# Substitutions in a nanobody against a CRP-like cAMP-binding protein

The target was a CRP-like cAMP-binding protein from Bacteroidales.

Target sequence: MKLKKESPAGQQGQEDHHKDKRIRLQKQALFAFFIDNHSTTYHAAEATGITRPNCTRLIRQLEDDGLIERTHQGICPISKENKVWYFKVKGGR

Starting nanobody, numbered sequentially along the chain: QVQLVESGGGLVQPGRSLRLSCAASGYDENPGIWAWYRQAPGKQRELVASITSEGSTNYADSVKGRFTISRDNGKNTVYLQMNSLKPEDTAVYYCNVFFMDYWGQGTQVTVSS

A model of the two together, with the target as the first chain:
Amino acid sequence: MKLKKESPAGQQGQEDHHKDKRIRLQKQALFAFFIDNHSTTYHAAEATGITRPNCTRLIRQLEDDGLIERTHQGICPISKENKVWYFKVKGGR
Amino acid sequence: QVQLVESGGGLVQPGRSLRLSCAASGYDENPGIWAWYRQAPGKQRELVASITSEGSTNYADSVKGRFTISRDNGKNTVYLQMNSLKPEDTAVYYCNVFFMDYWGQGTQVTVSS
């Protein structure tokens, strides 16, 4: 980052703005899901339509920001896999 | 240009109530999730309450049962009803949309005998 010259004006800034907006909206959708659901990343992905890999990445960011927290492992209600982490909003906290 | 204006703060005695308002303008889209934050002197800003566009709410444990967040989508306005105020609620209160990097000036709430 450092660390580069300024990008050409307009076109690249517009693309970065759209990517930032998409990420912001996806993070909001995931947070909203976990307000009402104490559940897994697979369930969140299914409910929001966000791909499983992106969901995992964004949920980790929400956790790092202190907005959600993992609570326990169990069987995922959607994938039926065992030892899957469950998350909830840390705001009840 | 996003503009956030918080209002309704003041100096009140413990046990009293205040209602905060937040007027927002300049958003390109429906903002989605609104929140109230607060920051006491020497402390980090903390999330107090949030509300989704569908009306689902979440509260910090320290304010559950005393504070109520609400929104008026038609006016781009969000509110925080603060009942049974305590000295530890003393802080500057801010509203914002989740994951936006702009902040208003906030509104001071002081709860003191």

All structures and outcomes here were predicted by a model rather than measured, and real binding may differ.

## Step 1: threonine 52 to methionine

Methionine replaced Thr52, which sat in the binder's CDR2 loop and grazed the target's Ala32 and Ile35. Predicted affinity decreased. The model could not place this variant reliably, so no contacts explained the loss, and threonine stayed.

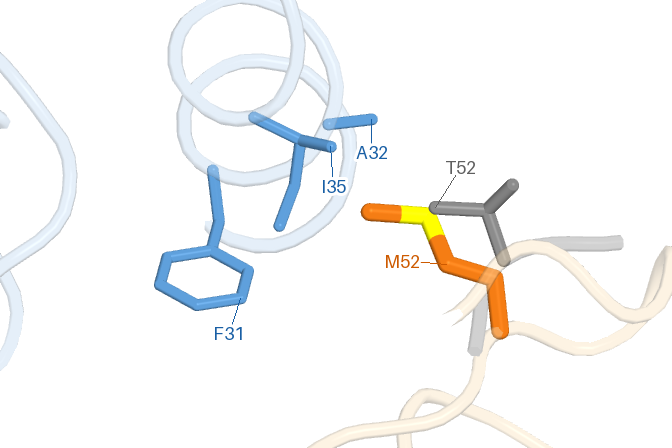
Threonine 52 to methionine, with the old side chain in gray, the new one in orange and target residues Phe31, Ala32 and Ile35 in blue. The close-ups each come from a single predicted structure, whose polar contacts are dashed; a bond that most other predictions lack is treated as absent in the text.

## Step 2: glycine 32 to tyrosine and serine 50 to phenylalanine

Two small binder residues became aromatic: Gly32 in CDR1, which brushed target Gln28, and Ser50 in CDR2, which brushed target Phe31. Computed binding went down, and the pair was dropped. The binding position became uncertain, perhaps because at least one ring lacked room.

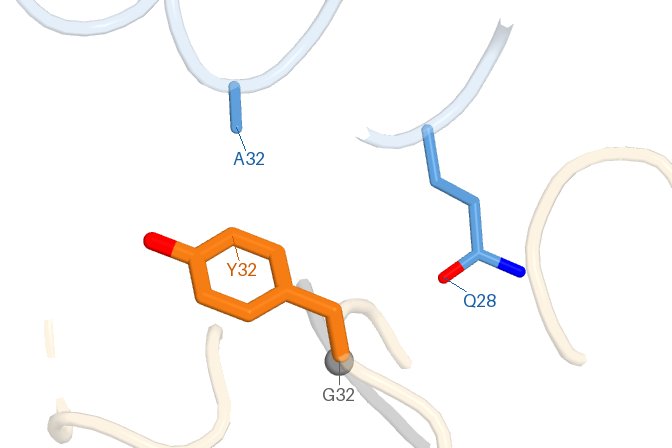
Glycine 32 to tyrosine, with target Gln28 and Ala32.

## Step 3: phenylalanine 98 to leucine

Binder Phe98, in CDR3, rested against target Gln28 and Phe31 and made a backbone hydrogen bond to Gln28. Changing it to leucine brought a predicted gain, giving a new best design so far.

Leu98 kept the hydrogen bond and the Phe31 contact but stopped packing against Gln28, and binder Pro31 lost its backbone bond to Gln28. Fewer contacts did not explain a gain, though the smaller hydrophobic side chain may have fitted more easily.

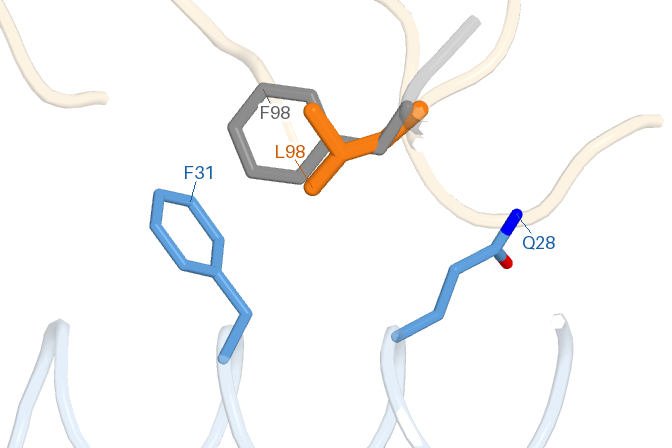
Phenylalanine 98 to leucine, with target Gln28 and Phe31.

## Step 4: glutamate 29 to isoleucine and aspartate 101 to glutamate

Binder Glu29, in CDR1, had begun in a salt bridge with target Arg24 but now only skimmed target Lys21. Asp101, in CDR3, had no regular partner. With isoleucine and glutamate in their places, predicted affinity decreased, and neither was kept.

The binder shifted, and its Phe99 reached target Phe31. Ile29 made no lasting contact, while Glu101 just reached target Glu6. Losing a negative charge near lysine and arginine may have hurt, but the substitutions were not tested separately.

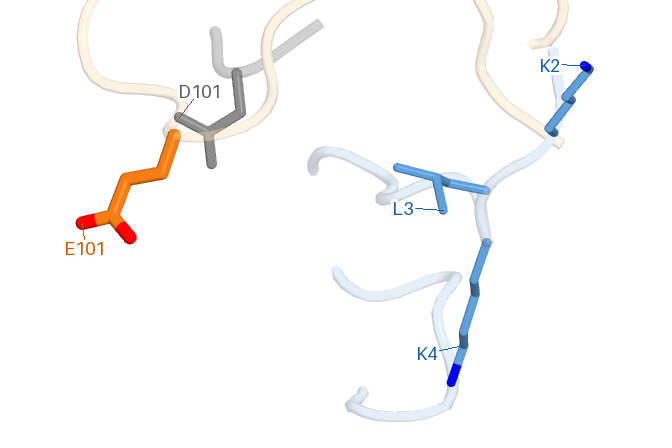
Aspartate 101 to glutamate, with target Lys2, Leu3 and Lys4.

## Step 5: glutamate 29 to tyrosine and isoleucine 33 to arginine

In CDR1, tyrosine replaced Glu29, near target Lys21, and arginine replaced Ile33, which lay against target Gln28, Phe31 and Ala32. A large predicted loss ruled out the pair. No dependable binding position emerged. A long, charged arginine may have suited that partly hydrophobic patch poorly, although the tyrosine could also have contributed.

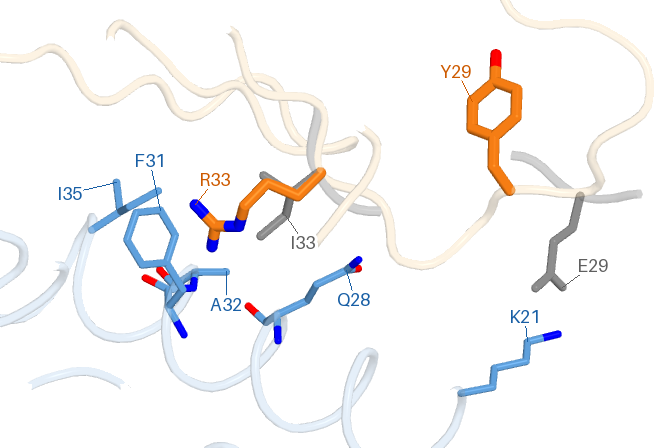
Isoleucine 33 to arginine and glutamate 29 to tyrosine, laid onto the earlier design's pose, with target Lys21, Gln28, Phe31, Ala32 and Ile35.

## Step 6: glycine 32 to serine and phenylalanine 99 to proline

Binder Gly32 only grazed target Gln28, whereas Phe99 in CDR3 nestled among target Arg24, Lys27, Gln28, Leu62 and Leu67. With serine and proline substituted, computed binding went down sharply, and both were discarded.

The complex could not be modelled with confidence. Proline removes the aromatic surface and constrains the backbone, making it a plausible but unproven cause.

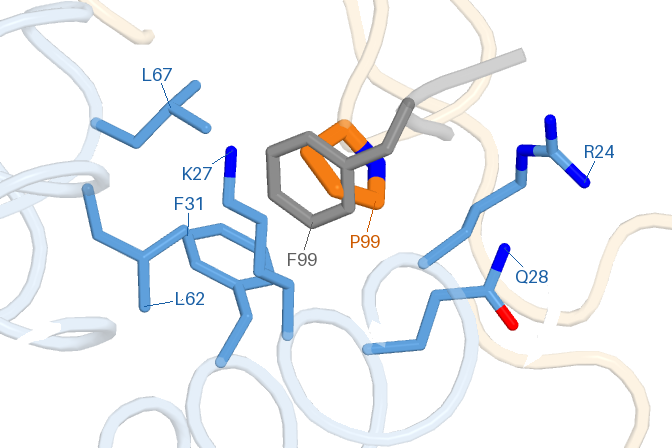
Phenylalanine 99 to proline, with target Arg24, Lys27, Gln28, Phe31, Leu62 and Leu67.

## Step 7: tyrosine 59 to glutamate

Glutamate took the place of Tyr59, a CDR2 residue in faint contact with target Gly91. Predicted affinity hardly moved, so tyrosine remained. Glu59 touched Gly91 just as lightly, suggesting a peripheral position, and a new backbone hydrogen bond from binder Gly32 to target Gln28 brought no net benefit.

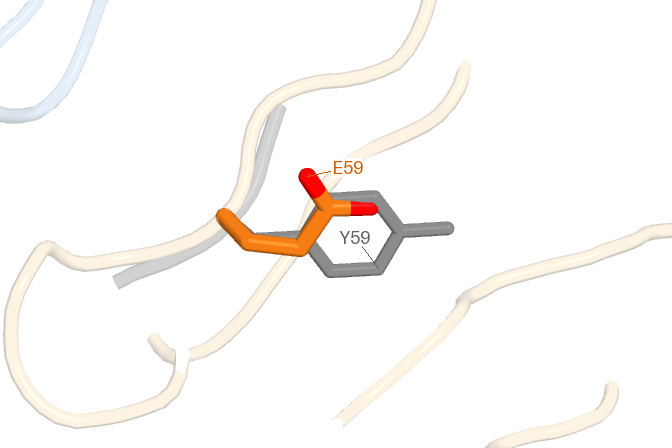
Tyrosine 59 to glutamate, with no target residue close enough to draw.

## Step 8: asparagine 58 to tyrosine

Asn58 in CDR2 leaned on target Ile35 and Val89 and hydrogen-bonded to the backbone of target Lys90. Tyrosine left computed binding about level and was not adopted at this step.

The ring added target Phe31 to the packing but gave up the Lys90 bond. As the binder shifted, its Asp28 formed a salt bridge with target Lys21, its Pro31 and Leu98 gained contacts with target Gln28, and its Ser56 lost a hydrogen bond to target Asp36. These gains and losses probably cancelled.

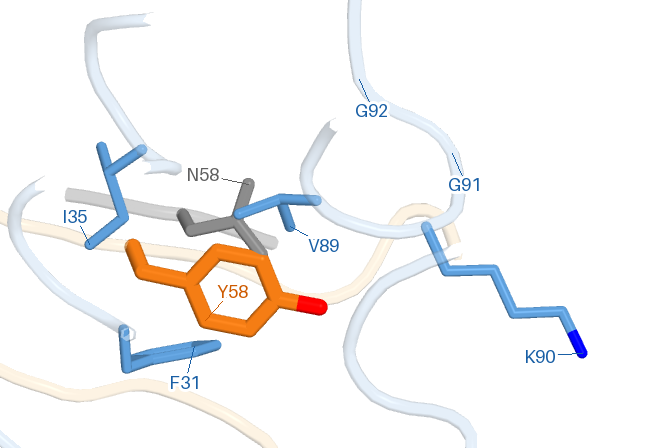
Asparagine 58 to tyrosine, with target residues including Phe31, Ile35, Val89 and Lys90.

## Step 9: aspartate 101 to asparagine

This substitution neutralized binder Asp101, which had no persistent target contact. There was no clear predicted gain or loss, and aspartate stayed. Asn101 merely brushed target Lys4, so the charge here seemed to matter little.

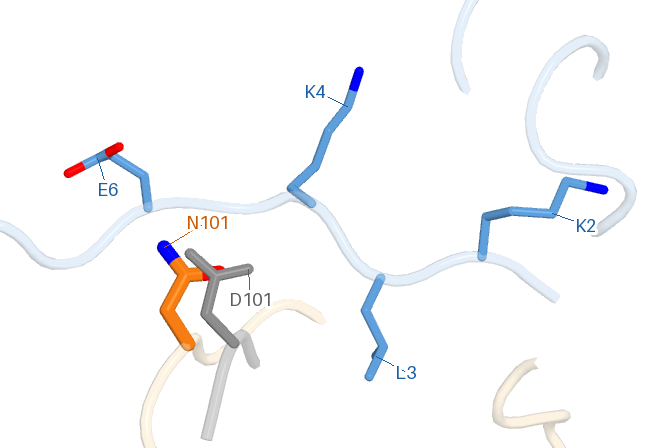
Aspartate 101 to asparagine, with target Lys2, Leu3, Lys4 and Glu6.

## Step 10: threonine 52 to tyrosine

Binder Thr52, still lightly touching target Ala32 and Ile35, became tyrosine. Predicted affinity decreased, and threonine was retained.

Tyr52 packed against both residues, but the binder moved. It gained contacts with target Gln28 and Phe31, while its Ser56 lost target Asp36 and its Asn58 lost target Val89 and Lys90. Together with the methionine result, this suggested that bulk at position 52 disturbed the fit of CDR2.

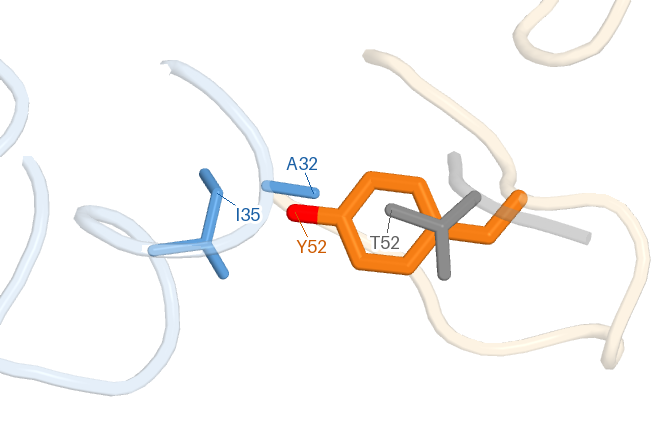
Threonine 52 to tyrosine, with target Ala32 and Ile35.

## Step 11: isoleucine 33 to serine and tyrosine 102 to glutamine

Serine replaced binder Ile33, which lay against target Gln28, Phe31 and Ala32, and glutamine replaced Tyr102, a CDR3 residue without a lasting target contact. Computed binding went up, and both entered the best design so far.

Ser33 packed only against Gln28 and added a backbone hydrogen bond to it, while Gln102 remained unengaged. The binder repositioned: its Pro31 bonded to Gln28 again, its Asp61 met target Gly91 and its Val97 met target Arg24. CDR2 lost its links to target Asp36, Val89 and Lys90. The small serine may have let CDR1 settle around Gln28, though neither substitution was tested alone.

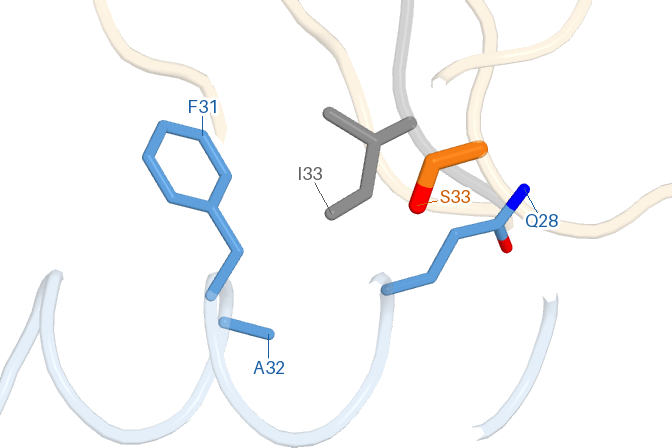
Isoleucine 33 to serine, with target Gln28, Phe31 and Ala32.

## Step 12: aspartate 28 to asparagine and serine 50 to tyrosine

Binder Asp28, in CDR1, skimmed target Lys21, and binder Ser50 skimmed target Phe31. Changing them to asparagine and tyrosine produced a large predicted loss, and the pair was set aside.

Asn28 had no stable partner. Tyr50 pressed against target Phe31 and Ile35, while binder Asp61 lost target Gly91. As in step 2, a ring at position 50 may have crowded the interface, but the lost charge could also have mattered.

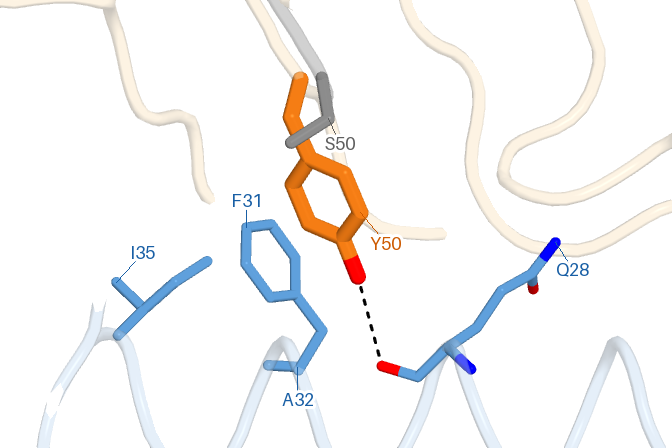
Serine 50 to tyrosine, with target Gln28, Phe31, Ala32 and Ile35.

## Step 13: aspartate 28 to serine and phenylalanine 99 to leucine

Binder Asp28, near target Lys21, became serine. Leucine replaced binder Phe99, by now surrounded by target Lys27, Gln28, Phe31, Leu62 and Leu67. Predicted affinity decreased steeply, and neither was kept. The model found no reliable placement, possibly because leucine, although hydrophobic, could not fill the ring's space.

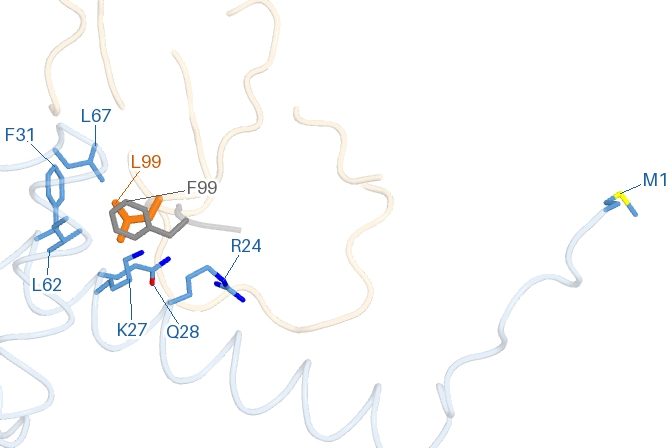
Phenylalanine 99 to leucine, with target residues including Lys27, Gln28, Phe31, Leu62 and Leu67.

## Step 14: asparagine 58 to tyrosine

Tyrosine again replaced binder Asn58, which now rested only against target Ile35. Predicted affinity increased, making this the best design so far.

Tyr58 spread across target Phe31, Ile35 and Val89, a hydrophobic surface well suited to an aromatic ring. In step 8, the same packing had come at the cost of hydrogen bonds to target Lys90 and Asp36. Those had been gone since step 11, so the ring probably had less to offset.

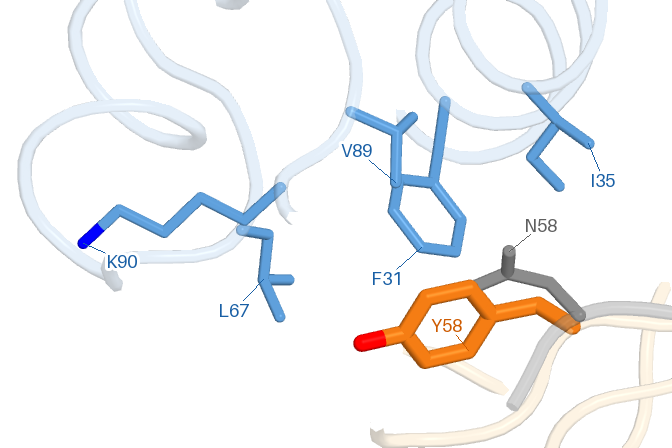
Asparagine 58 to tyrosine, with target Phe31, Ile35, Leu67, Val89 and Lys90.

## Step 15: aspartate 28 to serine

Binder Asp28, now hydrogen-bonded to target His17, was changed to serine on its own. Computed binding held about steady, and aspartate stayed.

Ser28 made no lasting contact, and binder Pro31 and Val97 let go of target Arg24, apparently at little cost. This pointed to the loss of Phe99 as the likelier cause in step 13, although the surrounding design had changed.

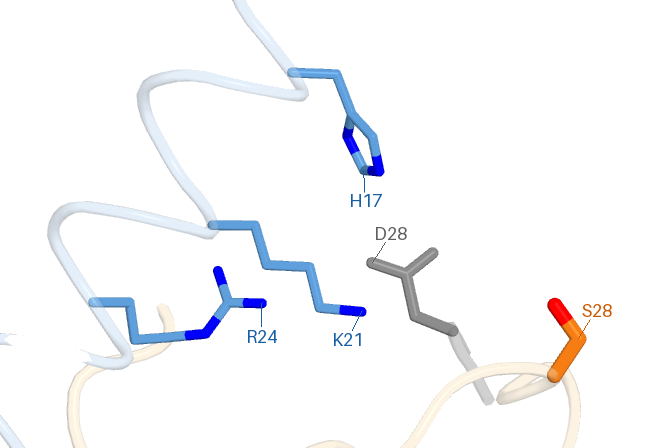
Aspartate 28 to serine, with target His17, Lys21 and Arg24.

## Step 16: asparagine 30 to serine

Asn30 in CDR1 made a backbone hydrogen bond to target Lys21. With serine there, predicted affinity was essentially unchanged, so asparagine remained. Ser30 only grazed target Lys21 and Leu25, suggesting that the bond contributed little.

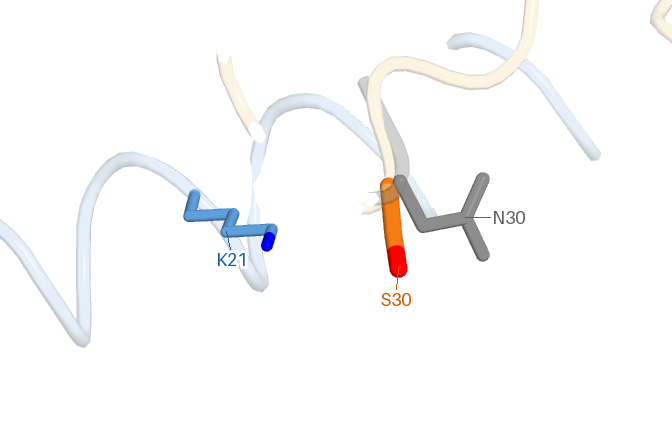
Asparagine 30 to serine, with target Lys21.

## Step 17: serine 50 to threonine

Threonine added a methyl group to binder Ser50, at the edge of target Phe31. Computed binding stayed much the same, and serine was kept. Thr50 made the same light contact, so a small addition seemed to fit.

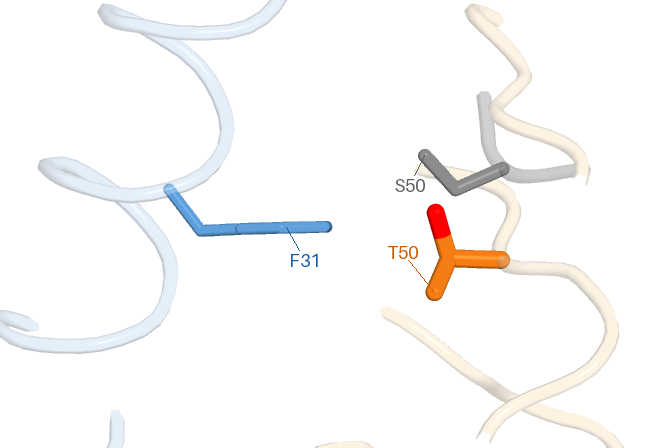
Serine 50 to threonine, with target Phe31.

## Step 18: serine 33 to asparagine

Binder Ser33 lay against target Gln28 and made a backbone hydrogen bond to it. Asparagine caused a large predicted loss and was rejected.

Asn33 still touched Gln28, but both its backbone bond and that of binder Pro31 disappeared. Isoleucine had also lacked these bonds just before step 11, so a small side chain probably helped the loop approach Gln28.

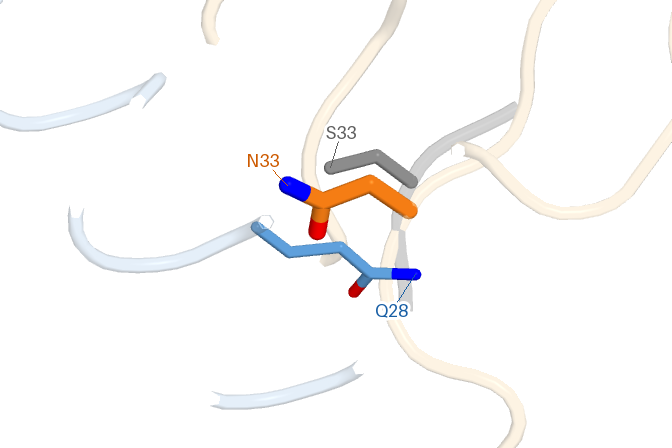
Serine 33 to asparagine, with target Gln28.

## The final design

The overall best design came from step 14. It carried isoleucine 33 to serine, asparagine 58 to tyrosine, phenylalanine 98 to leucine and tyrosine 102 to glutamine. Its predicted gain over the start was large, and its interface was modelled with confidence.

Final sequence: QVQLVESGGGLVQPGRSLRLSCAASGYDENPGSWAWYRQAPGKQRELVASITSEGSTYYADSVKGRFTISRDNGKNTVYLQMNSLKPEDTAVYYCNVLFMDQWGQGTQVTVSS

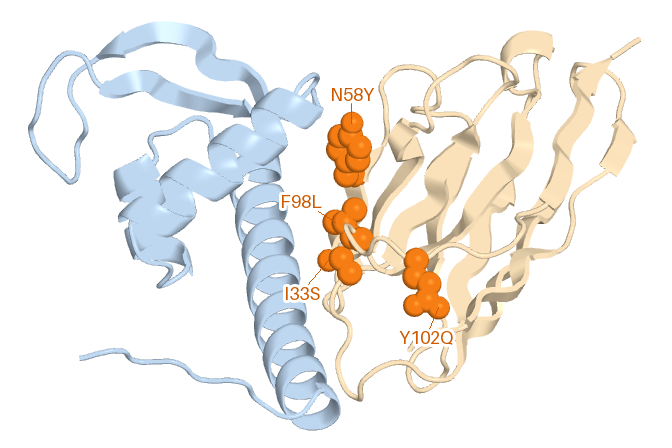
The final complex, with the target in pale blue, the binder in pale orange and side chains that differ from the start as orange spheres.

## What this target wants from a binder

The predictions favored a binder that surrounded target Gln28 with backbone hydrogen bonds, here from Pro31, Ser33 and Leu98. A small serine suited position 33, and leucine outperformed phenylalanine at 98.

They also favored aromatic rings on the target's hydrophobic surface: binder Phe99 against Phe31, Leu62 and Leu67, and binder Tyr58 against Phe31, Ile35 and Val89, the latter helping when it displaced no hydrogen bonds. Around this core, binder Val97 and Met100 met target Arg24, framework Leu47 met target Phe31 and Leu67, and framework Asp61 and Lys64 reached target Gly91.

Binder positions 28, 30, 59 and 101 tolerated the single substitutions tried. The predictions argued against bulk at 52 and enlarging Ser33 and, less directly because the evidence came from paired substitutions, against rings at 50 and replacing Phe99.